The target was a DUF2147 domain-containing protein.

Target sequence: MLALPVQADVVHGVWQTQPDDKGQIGHVRISDCGAALCGTIVRAYDKTGNEITTKNVGKQIVSKMTPTAGGAYEGRVLVPKFNRSLNGKMEVKGKRLKISGCLLGICNSRTWIRVN

Starting antibody Fv, numbered sequentially along each chain: VH: EVKLQESGPGLVAPSQSLSITCTVSGFSLTSYSVNWVRQPPGKGLEWLGMIEYDGDTYYNSALKSRLSISKDNSKSQVFLKMNSLQTDDTARYYCARDAEKEGSGVLLYWGQGTSVTVSS VL: DIELTQSPASLAVSLGQRATISCRASKSLSDEFNTYLFWYQQKPGQPPKLLIYLASYRLSGVPDRFWGSGSGTDFTLNIHPVEEEDAATYYCQHTGDVPYTFGAGTKLEIK

Co-folded model of the target and the binder:
Amino acid sequence: MLALPVQADVVHGVWQTQPDDKGQIGHVRISDCGAALCGTIVRAYDKTGNEITTKNVGKQIVSKMTPTAGGAYEGRVLVPKFNRSLNGKMEVKGKRLKISGCLLGICNSRTWIRVN
Amino acid sequence: EVKLQESGPGLVAPSQSLSITCTVSGFSLTSYSVNWVRQPPGKGLEWLGMIEYDGDTYYNSALKSRLSISKDNSKSQVFLKMNSLQTDDTARYYCARDAEKEGSGVLLYWGQGTSVTVSS
Amino acid sequence: DIELTQSPASLAVSLGQRATISCRASKSLSDEFNTYLFWYQQKPGQPPKLLIYLASYRLSGVPDRFWGSGSGTDFTLNIHPVEEEDAATYYCQHTGDVPYTFGAGTKLEIK
């Protein structure tokens, strides 16, 4: 049994979100939080690529992520726009991280790109 | 099967307090959130608030100062209390189980409601 | 608070025809994952009953003559063909932010 498998370490790092409706993106750091994984917005950028300060920087938007079968994770995703927690999933495929939010069995996803 | 049933005083004088009990069966209050909604006669629905599986509460901001939701998990009961009643608080009061463990506000199972009249 | 404006307040539709009910939100109800708009049916003397979730998904057991559409701020509930048992009041509700307000309702009558 691998207590700290390579899969958990692969998801660690900084990921770039997809642009929002204003063209803004975020950098989310995924790291350990107790026995689970969490993700915090550490930087934000406007549509021209300039770093900006927003109320969302510092917010934990991924939490309680624990491994599931098939190399994915399940936990919680916080939607800052509505301060709403959803059942969440994430899965790493190379430099891409698929982030899903689920409600009533309906899941929709976004793809984040590894920064480092 | 999931069931919810409201029990309240029926008639209450203005300025008094309202207490309504929602008794549930077919699910555990430690597994699902419960919401309160009211409907004045001939009018629409007004969301009042909710209590989540873990006891966290959320309220309609217009009513927050006089509204309180609590529960007793072991008795399968959720309580709505409202102070300083006025005649426009006359309504049918419903409790409803949330569709999700963490409160979503999506109301899948409803009680039949209990009628409350505020009148002198 | 997010306001929901339903229109029309009432409508009368002939059996077999289409009923279209509108709900407009004062702020977008969509985020990167979902659209938080729901439709309920309420018949006289009964509690409301969930029909449509996340703007367009029918709850199990709801006939396919009911369908919802829309995103952002503009939503519709369609009923086609309208049947006698569809006479009811229909409410939209959002769960974008607390309070989870309802629209004022649309009363559907069968001509």
């Amino acid at each position: 049994m691998l207590a700290l498998p390579v899969q958990a370490d692969v998801v660690h790092g900084v990921w770039q979100t997809q642009p929002d409706d204003k063209g803004q993106i975020g950098h989310v750091r995924i790291s350990d939080c107790g026995a689970a994984l969490c993700g915090t917005i550490v930087r934000a950028y406007d549509k021209t690529g300039n770093e900006i300060t927003t109320k969302n920087v510092g917010k934990q938007i991924v939490s309680k992520m624990t491994p599931t079968a098939g190399g994915a994770y399940e936990g919680r995703v916080l939607v800052p726009k509505f301060n709403r927690s959803l059942n969440g999933k994430m899965e790493v495929k190379g430099k891409r991280l698929k982030i899903s939010g689920c409600l009533l069995g309906i899941c929709n996803s976004r793809t984040w790109i590894r920064v480092n | 099967e999931v069931k919810l049933q409201e029990s309240g005083p029926g008639l209450v004088a203005p300025s008094q307090s309202l207490s309504i009990t929602c008794t549930v069966s077919g699910f555990s209050l430690t597994s699902y959130s419960v919401n309160w909604v009211r409907q004045p006669p001939g009018k629409g629905l007004e969301w009042l608030g909710m209590i989540e599986y873990d006891g966290d509460t959320y309220y309609n901001s217009a009513l927050k100062s006089r509204l309180s939701i609590s529960k007793d998990n072991s008795k399968s009961q959720v309580f709505l209390k409202m102070n300083s009643l006025q005649t426009d608080d006359t309504a049918r009061y419903y409790c409803a189980r949330d569709a999700e463990k963490e409160g979503s506000g999506v109301l899948l199972y409803w009680g039949q409601g209990t009628s409350v009249t505020v009148s002198s | 608070d997010i306001e929901l404006t339903q229109s029309p307040a009432s409508l009368a539709v002939s059996l077999g025809q289409r009923a279209t009910i509108s709900c407009r939100a004062s702020k977008s109800l969509s985020d990167e994952f979902n659209t938080y708009l729901f439709w309920y049916q309420q018949k006289p003397g009964q509690p409301p009953k969930l029909l449509i979730y996340l703007a367009s998904y029918r709850l199990s057991g709801v006939p396919d003559r009911f369908w919802g559409s829309g995103s952002g701020t503009d939503f519709t509930l369609n009923i086609h063909p309208v049947e006698e048992e569809d006479a009811a009041t229909y409410y939209c509700q959002h769960t974008g932010d607390v309070p989870y307000t309802f629209g004022a309702g649309t009363k559907l009558e069968i001509k």

All structures and effects below came from comparing predicted interfaces, and none was measured.

## Variant 1: light-chain 33 and 36

The light chain received F to H at position 33 and Y to S at position 36. Predicted affinity declined steeply from that of the parent, the best design so far. F33 had lain against a broad target patch including V77, V79, L86 and I99, and Y36 against target F82, R84 and L103. The variant could not be placed reliably. Both replacements were smaller and more polar, suggesting lost hydrophobic packing, but their effects could not be separated.

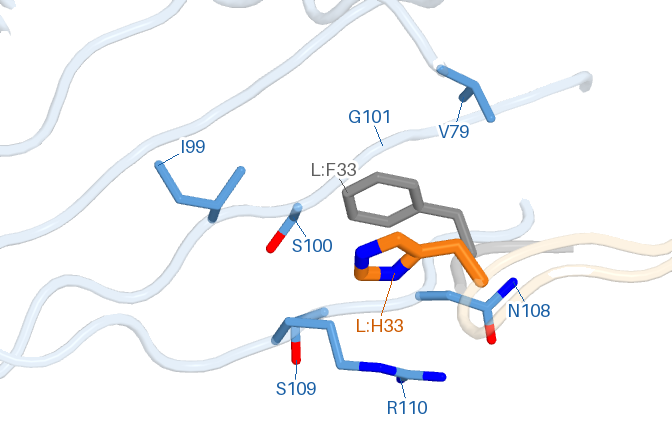
Light-chain F to H at position 33, old side chain gray and new orange, with target residues including V79, I99 and N108 in blue. Only one of the repeated predictions is pictured each time, with dashes for its possible hydrogen bonds; the text follows the consensus of the predictions, so the two can differ.

## Variant 2: light-chain 36

With Y to E at light-chain position 36, the variant was modelled as a severely compromised binder. No dependable pose emerged. Although glutamate could in principle pair with target R84, it probably substituted poorly for a ring that had also touched the target's hydrophobic F82 and L103.

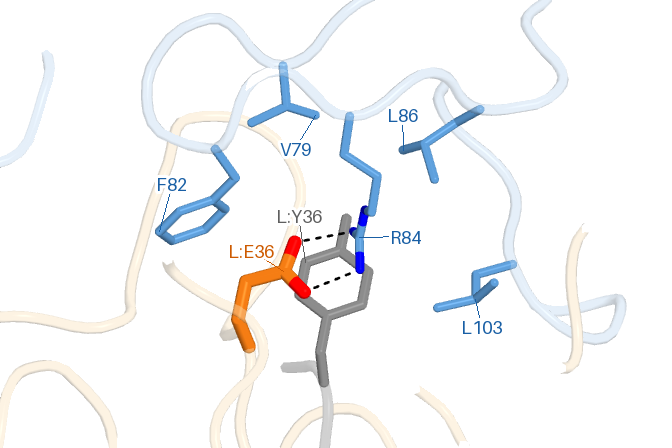
Light-chain Y to E at position 36, with target F82, R84 and L103.

## Variant 3: heavy-chain 102

The binder with E to D at heavy-chain position 102 was expected to bind about as avidly as the parent, which was retained. Glutamate had formed a salt bridge with target R76, whereas the shorter aspartate made no lasting contact. That bridge apparently contributed little, as is common when water competes for the charges.

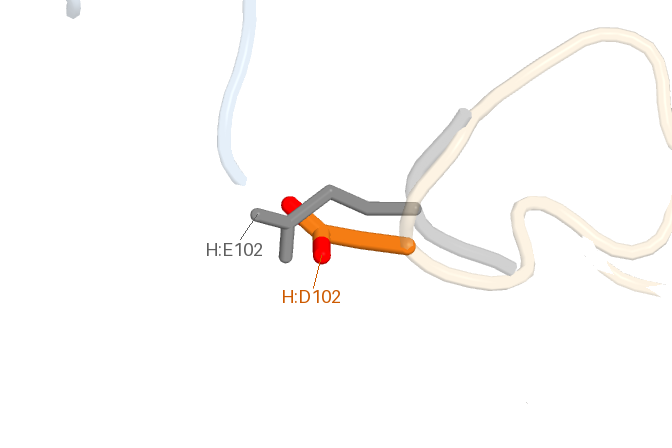
Heavy-chain E to D at position 102, with the old binder superimposed on the new pose.

## Variant 4: light-chain 36

Predicted affinity after Y to F at light-chain position 36 stood below that of the parent. Phenylalanine met the same target residues, F82, R84 and L103. The missing hydroxyl seemed to matter, but the contacts did not show why.

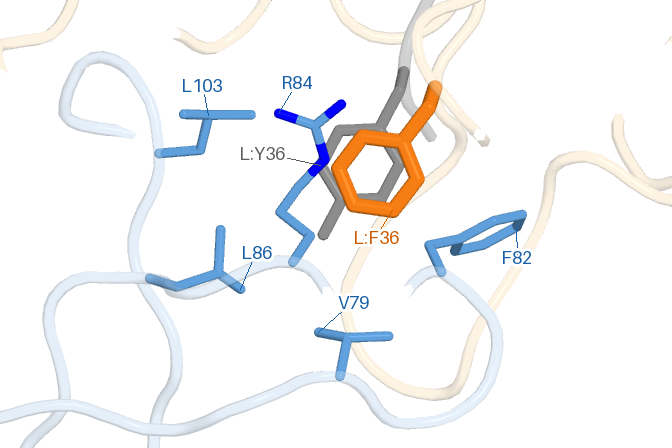
Light-chain Y to F at position 36, with target F82, R84 and L103.

## Variant 5: light-chain 57

Y to D at light-chain position 57 brought a decline in computed affinity from the parent. This CDR-L2 tyrosine had rested on target I106, which aspartate only grazed. A short, charged side chain was probably a poor cover for isoleucine's hydrocarbon surface.

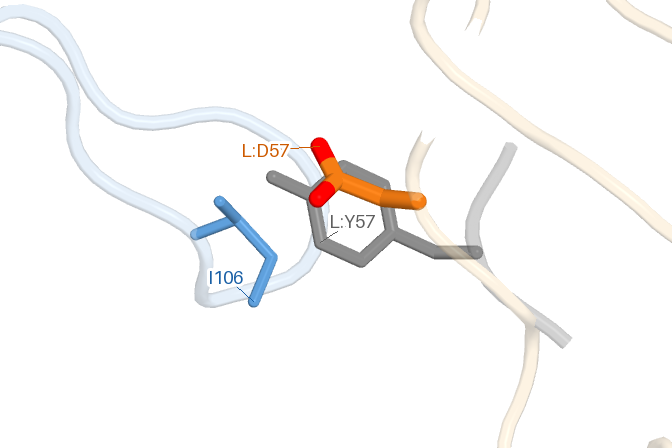
Light-chain Y to D at position 57, with target I106.

## Variant 6: light-chain 31, 32 and 57

The light-chain variant with D to V at position 31, E to L at position 32 and Y to F at position 57 was predicted to be a much poorer binder than the parent. D31 had touched target V79 and F82, E32 had made a backbone hydrogen bond with target R110, and Y57 had covered target I106. The new pose was too uncertain to interpret, and no single mutation could be blamed.

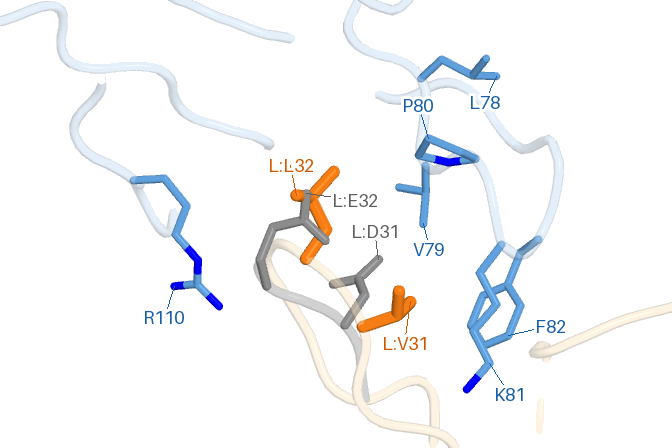
Light-chain D to V at position 31 and E to L at position 32, with target V79, K81, F82 and R110.

## Variant 7: light-chain 30

The binder with S to D at light-chain position 30 was expected to bind far more avidly, and it became the parent. This CDR-L1 position kept its backbone hydrogen bond to target K81, while light-chain S28 gained one and D31 packed against the same lysine. Added negative charge may have favored the loop settling around K81, although no salt bridge appeared. The gain came despite lost contacts, including hydrogen bonds from heavy-chain E100 to target N87 and from light-chain E32 to target R110.

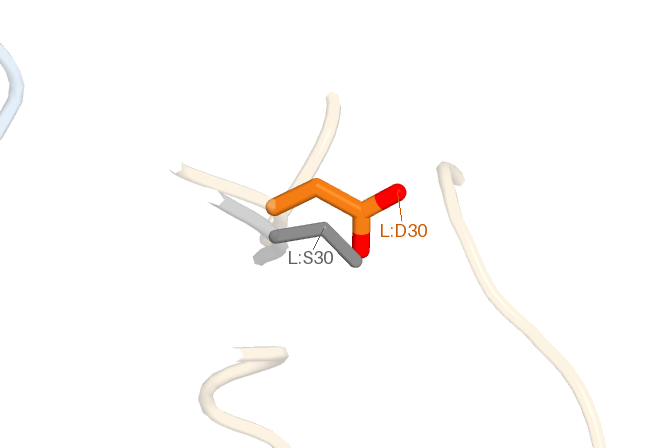
Light-chain S to D at position 30.

## Variant 8: light-chain 30, 33 and 100

After D to S at position 30, F to Y at position 33 and Y to V at position 100, all in the light chain, predicted affinity stood far below the parent's. S30 only brushed target K81, and its neighbors lost their hold on that lysine. Y33 kept the backbone hydrogen bond to target N108 but lost packing on V77, I99 and R110, while V100 gave up a faint contact with target R84. Undoing the previous gain probably hurt, and a hydroxyl may have suited the hydrophobic patch poorly.

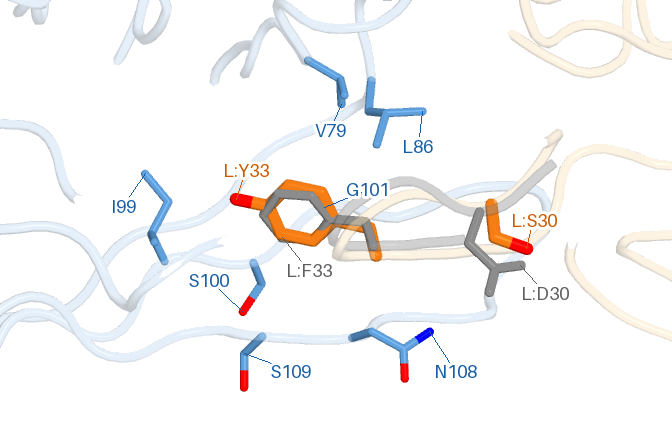
Light-chain F to Y at position 33 and D to S at position 30, with target V79, L86, I99 and N108.

## Variant 9: light-chain 33 and 54

In the light chain, F to L at position 33 with L to M at position 54 gave a large predicted decline from the parent. L33 still reached target V79 and N108, but no longer V77, L86 or I99 through G101. M54 kept target I106 and exchanged L104 for L103. Leucine's smaller footprint was a plausible cause, though it was not tested alone.

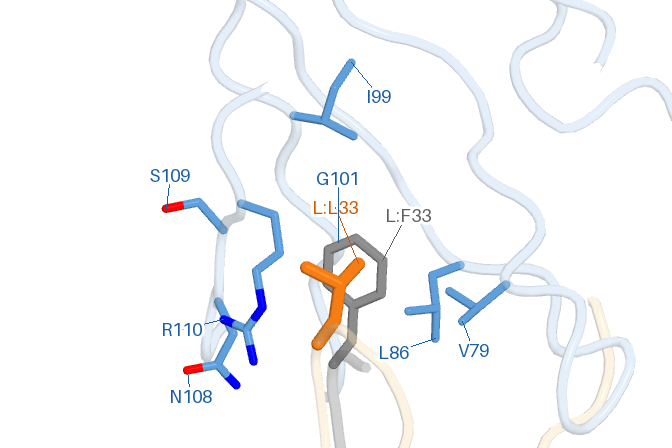
Light-chain F to L at position 33, with target V79, L86, I99 and N108.

## Variant 10: light-chain 34 and 35

The light-chain variant with N to F at position 34 and T to I at position 35 was modelled as an improved binder, and both mutations were carried forward. N34 had only skimmed target L86, L103 and N108. F34 packed against these and also G101, C102 and I106. Position 35 made no stable target contact before or after. The new ring probably filled an underused hydrophobic surface, although an indirect contribution from I35 remained possible.

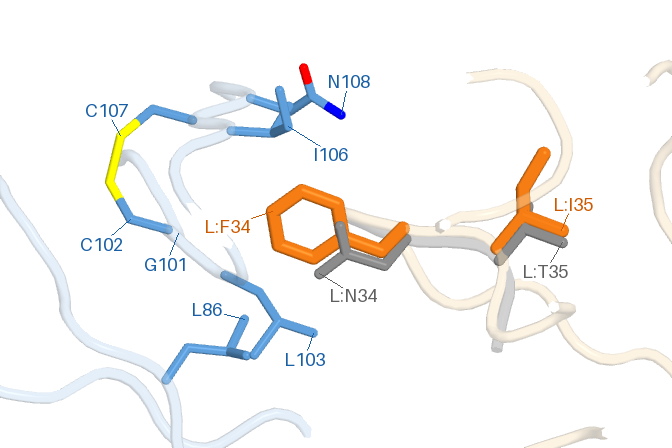
Light-chain N to F at position 34 and T to I at position 35, with target L86, L103, I106 and N108.

## Variant 11: light-chain 32

With E to I at light-chain position 32, the binder was expected to bind about as avidly as the parent, and the mutation was not kept. Isoleucine preserved glutamate's packing on target R110, added a backbone hydrogen bond to it and reached target V79. Meanwhile, light-chain F33 lost target V77, so gains and losses may have cancelled.

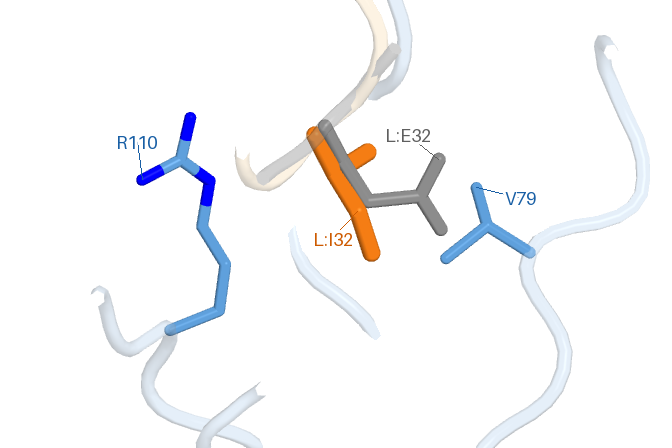
Light-chain E to I at position 32, with target V79 and R110.

## Variant 12: heavy-chain 101, light-chain 36

Computed affinity after K to Y at heavy-chain position 101 and Y to E at light-chain position 36 stood far below the parent's. K101 had made no lasting contact, and Y101 merely grazed target R76 and N87. E36 kept target F82 and formed a salt bridge with R84, but lost L103. Together with variant 2, this suggested that charge pairing could not replace the tyrosine.

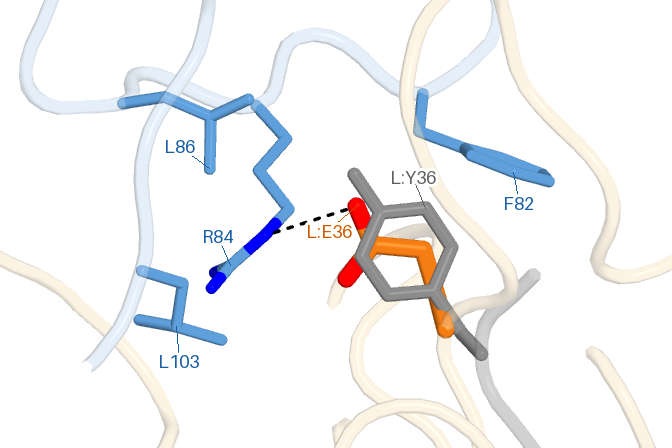
Light-chain Y to E at position 36, with target F82, R84, L86 and L103.

## Variant 13: heavy-chain 33 and 100, light-chain 31

This variant combined S to N at heavy-chain position 33, E to G at heavy-chain position 100 and D to T at light-chain position 31. Predicted affinity improved, and all three passed into the parent. Heavy-chain 33 had no steady target contact in either form, and G100 surrendered glutamate's contacts with target L103 and L104, though neighboring A99 now packed on L104. Light-chain T31 kept target V79 and added F82, while light-chain F33 and Y36 lost some packing. Glycine may have let CDR-H3 resettle, or threonine may have suited its hydrophobic neighbors better, but no mutation was isolated.

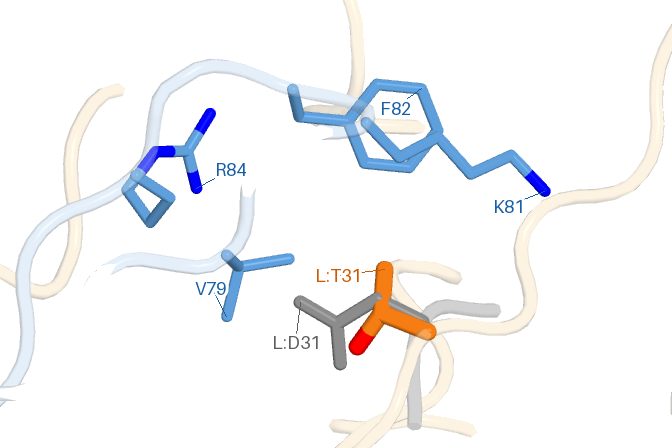
Light-chain D to T at position 31, with target V79, K81, F82 and R84.

## Variant 14: light-chain 33 and 53

The light-chain variant with F to I at position 33 and Y to F at position 53 was modelled as a weaker binder than the parent. I33 gained target V79 but lost V77, I99, S100 and S109. Framework residue F53 preserved tyrosine's packing on target L104 and I106. The contacts pointed toward position 33, although variant 4 had shown that removing a hydroxyl could carry a predicted cost without changing partners.

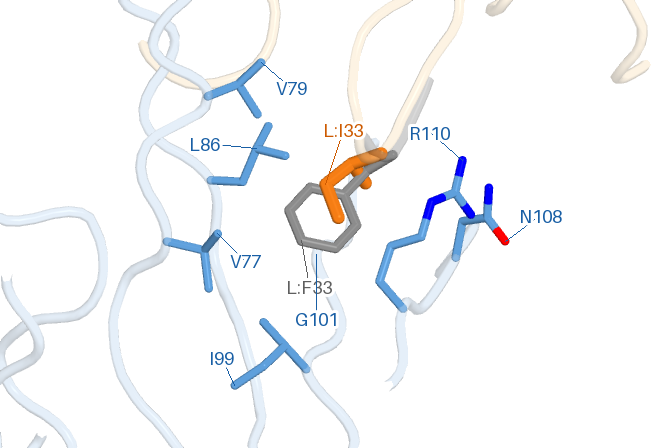
Light-chain F to I at position 33, with target V77, V79, L86 and I99.

## The resulting design

Variant 13 was the best overall, with predicted binding far stronger than at the start. It carried heavy-chain N33 and G100 and light-chain D30, T31, F34 and I35.

Final sequence: VH: EVKLQESGPGLVAPSQSLSITCTVSGFSLTSYNVNWVRQPPGKGLEWLGMIEYDGDTYYNSALKSRLSISKDNSKSQVFLKMNSLQTDDTARYYCARDAGKEGSGVLLYWGQGTSVTVSS VL: DIELTQSPASLAVSLGQRATISCRASKSLDTEFFIYLFWYQQKPGQPPKLLIYLASYRLSGVPDRFWGSGSGTDFTLNIHPVEEEDAATYYCQHTGDVPYTFGAGTKLEIK

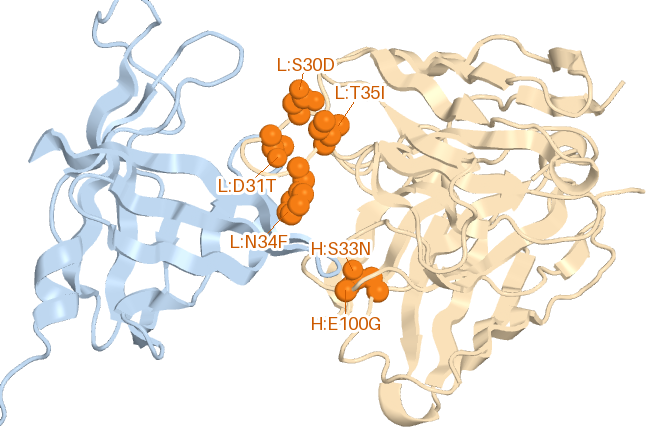
The final complex, with the target pale blue, the binder pale orange and side chains differing from the start as orange spheres.

The predictions favored an interface built around CDR-L1, with aromatic rings covering the target's hydrophobic strands. In the light chain, this meant phenylalanine at 33 against target V77, L86 and I99, phenylalanine at 34 against L86, L103 and I106, and tyrosine at 36 against F82 and R84. Aspartate at light-chain 30, near target K81, gave the only gain traced to a single mutation. Tyrosine was preferred to aspartate at light-chain 57, where it helped Y53 and L54 cover target L103, L104 and I106.

Light-chain 32 tolerated isoleucine and heavy-chain 102 tolerated aspartate, while light-chain T31 and heavy-chain G100 were favored as part of a combination. The predictions argued against trading the light-chain tyrosines at 36 or 57 for acids, even where a salt bridge could form, and against removing the hydroxyl at 36. Every variant that replaced light-chain F33 also fared worse, though each carried other mutations.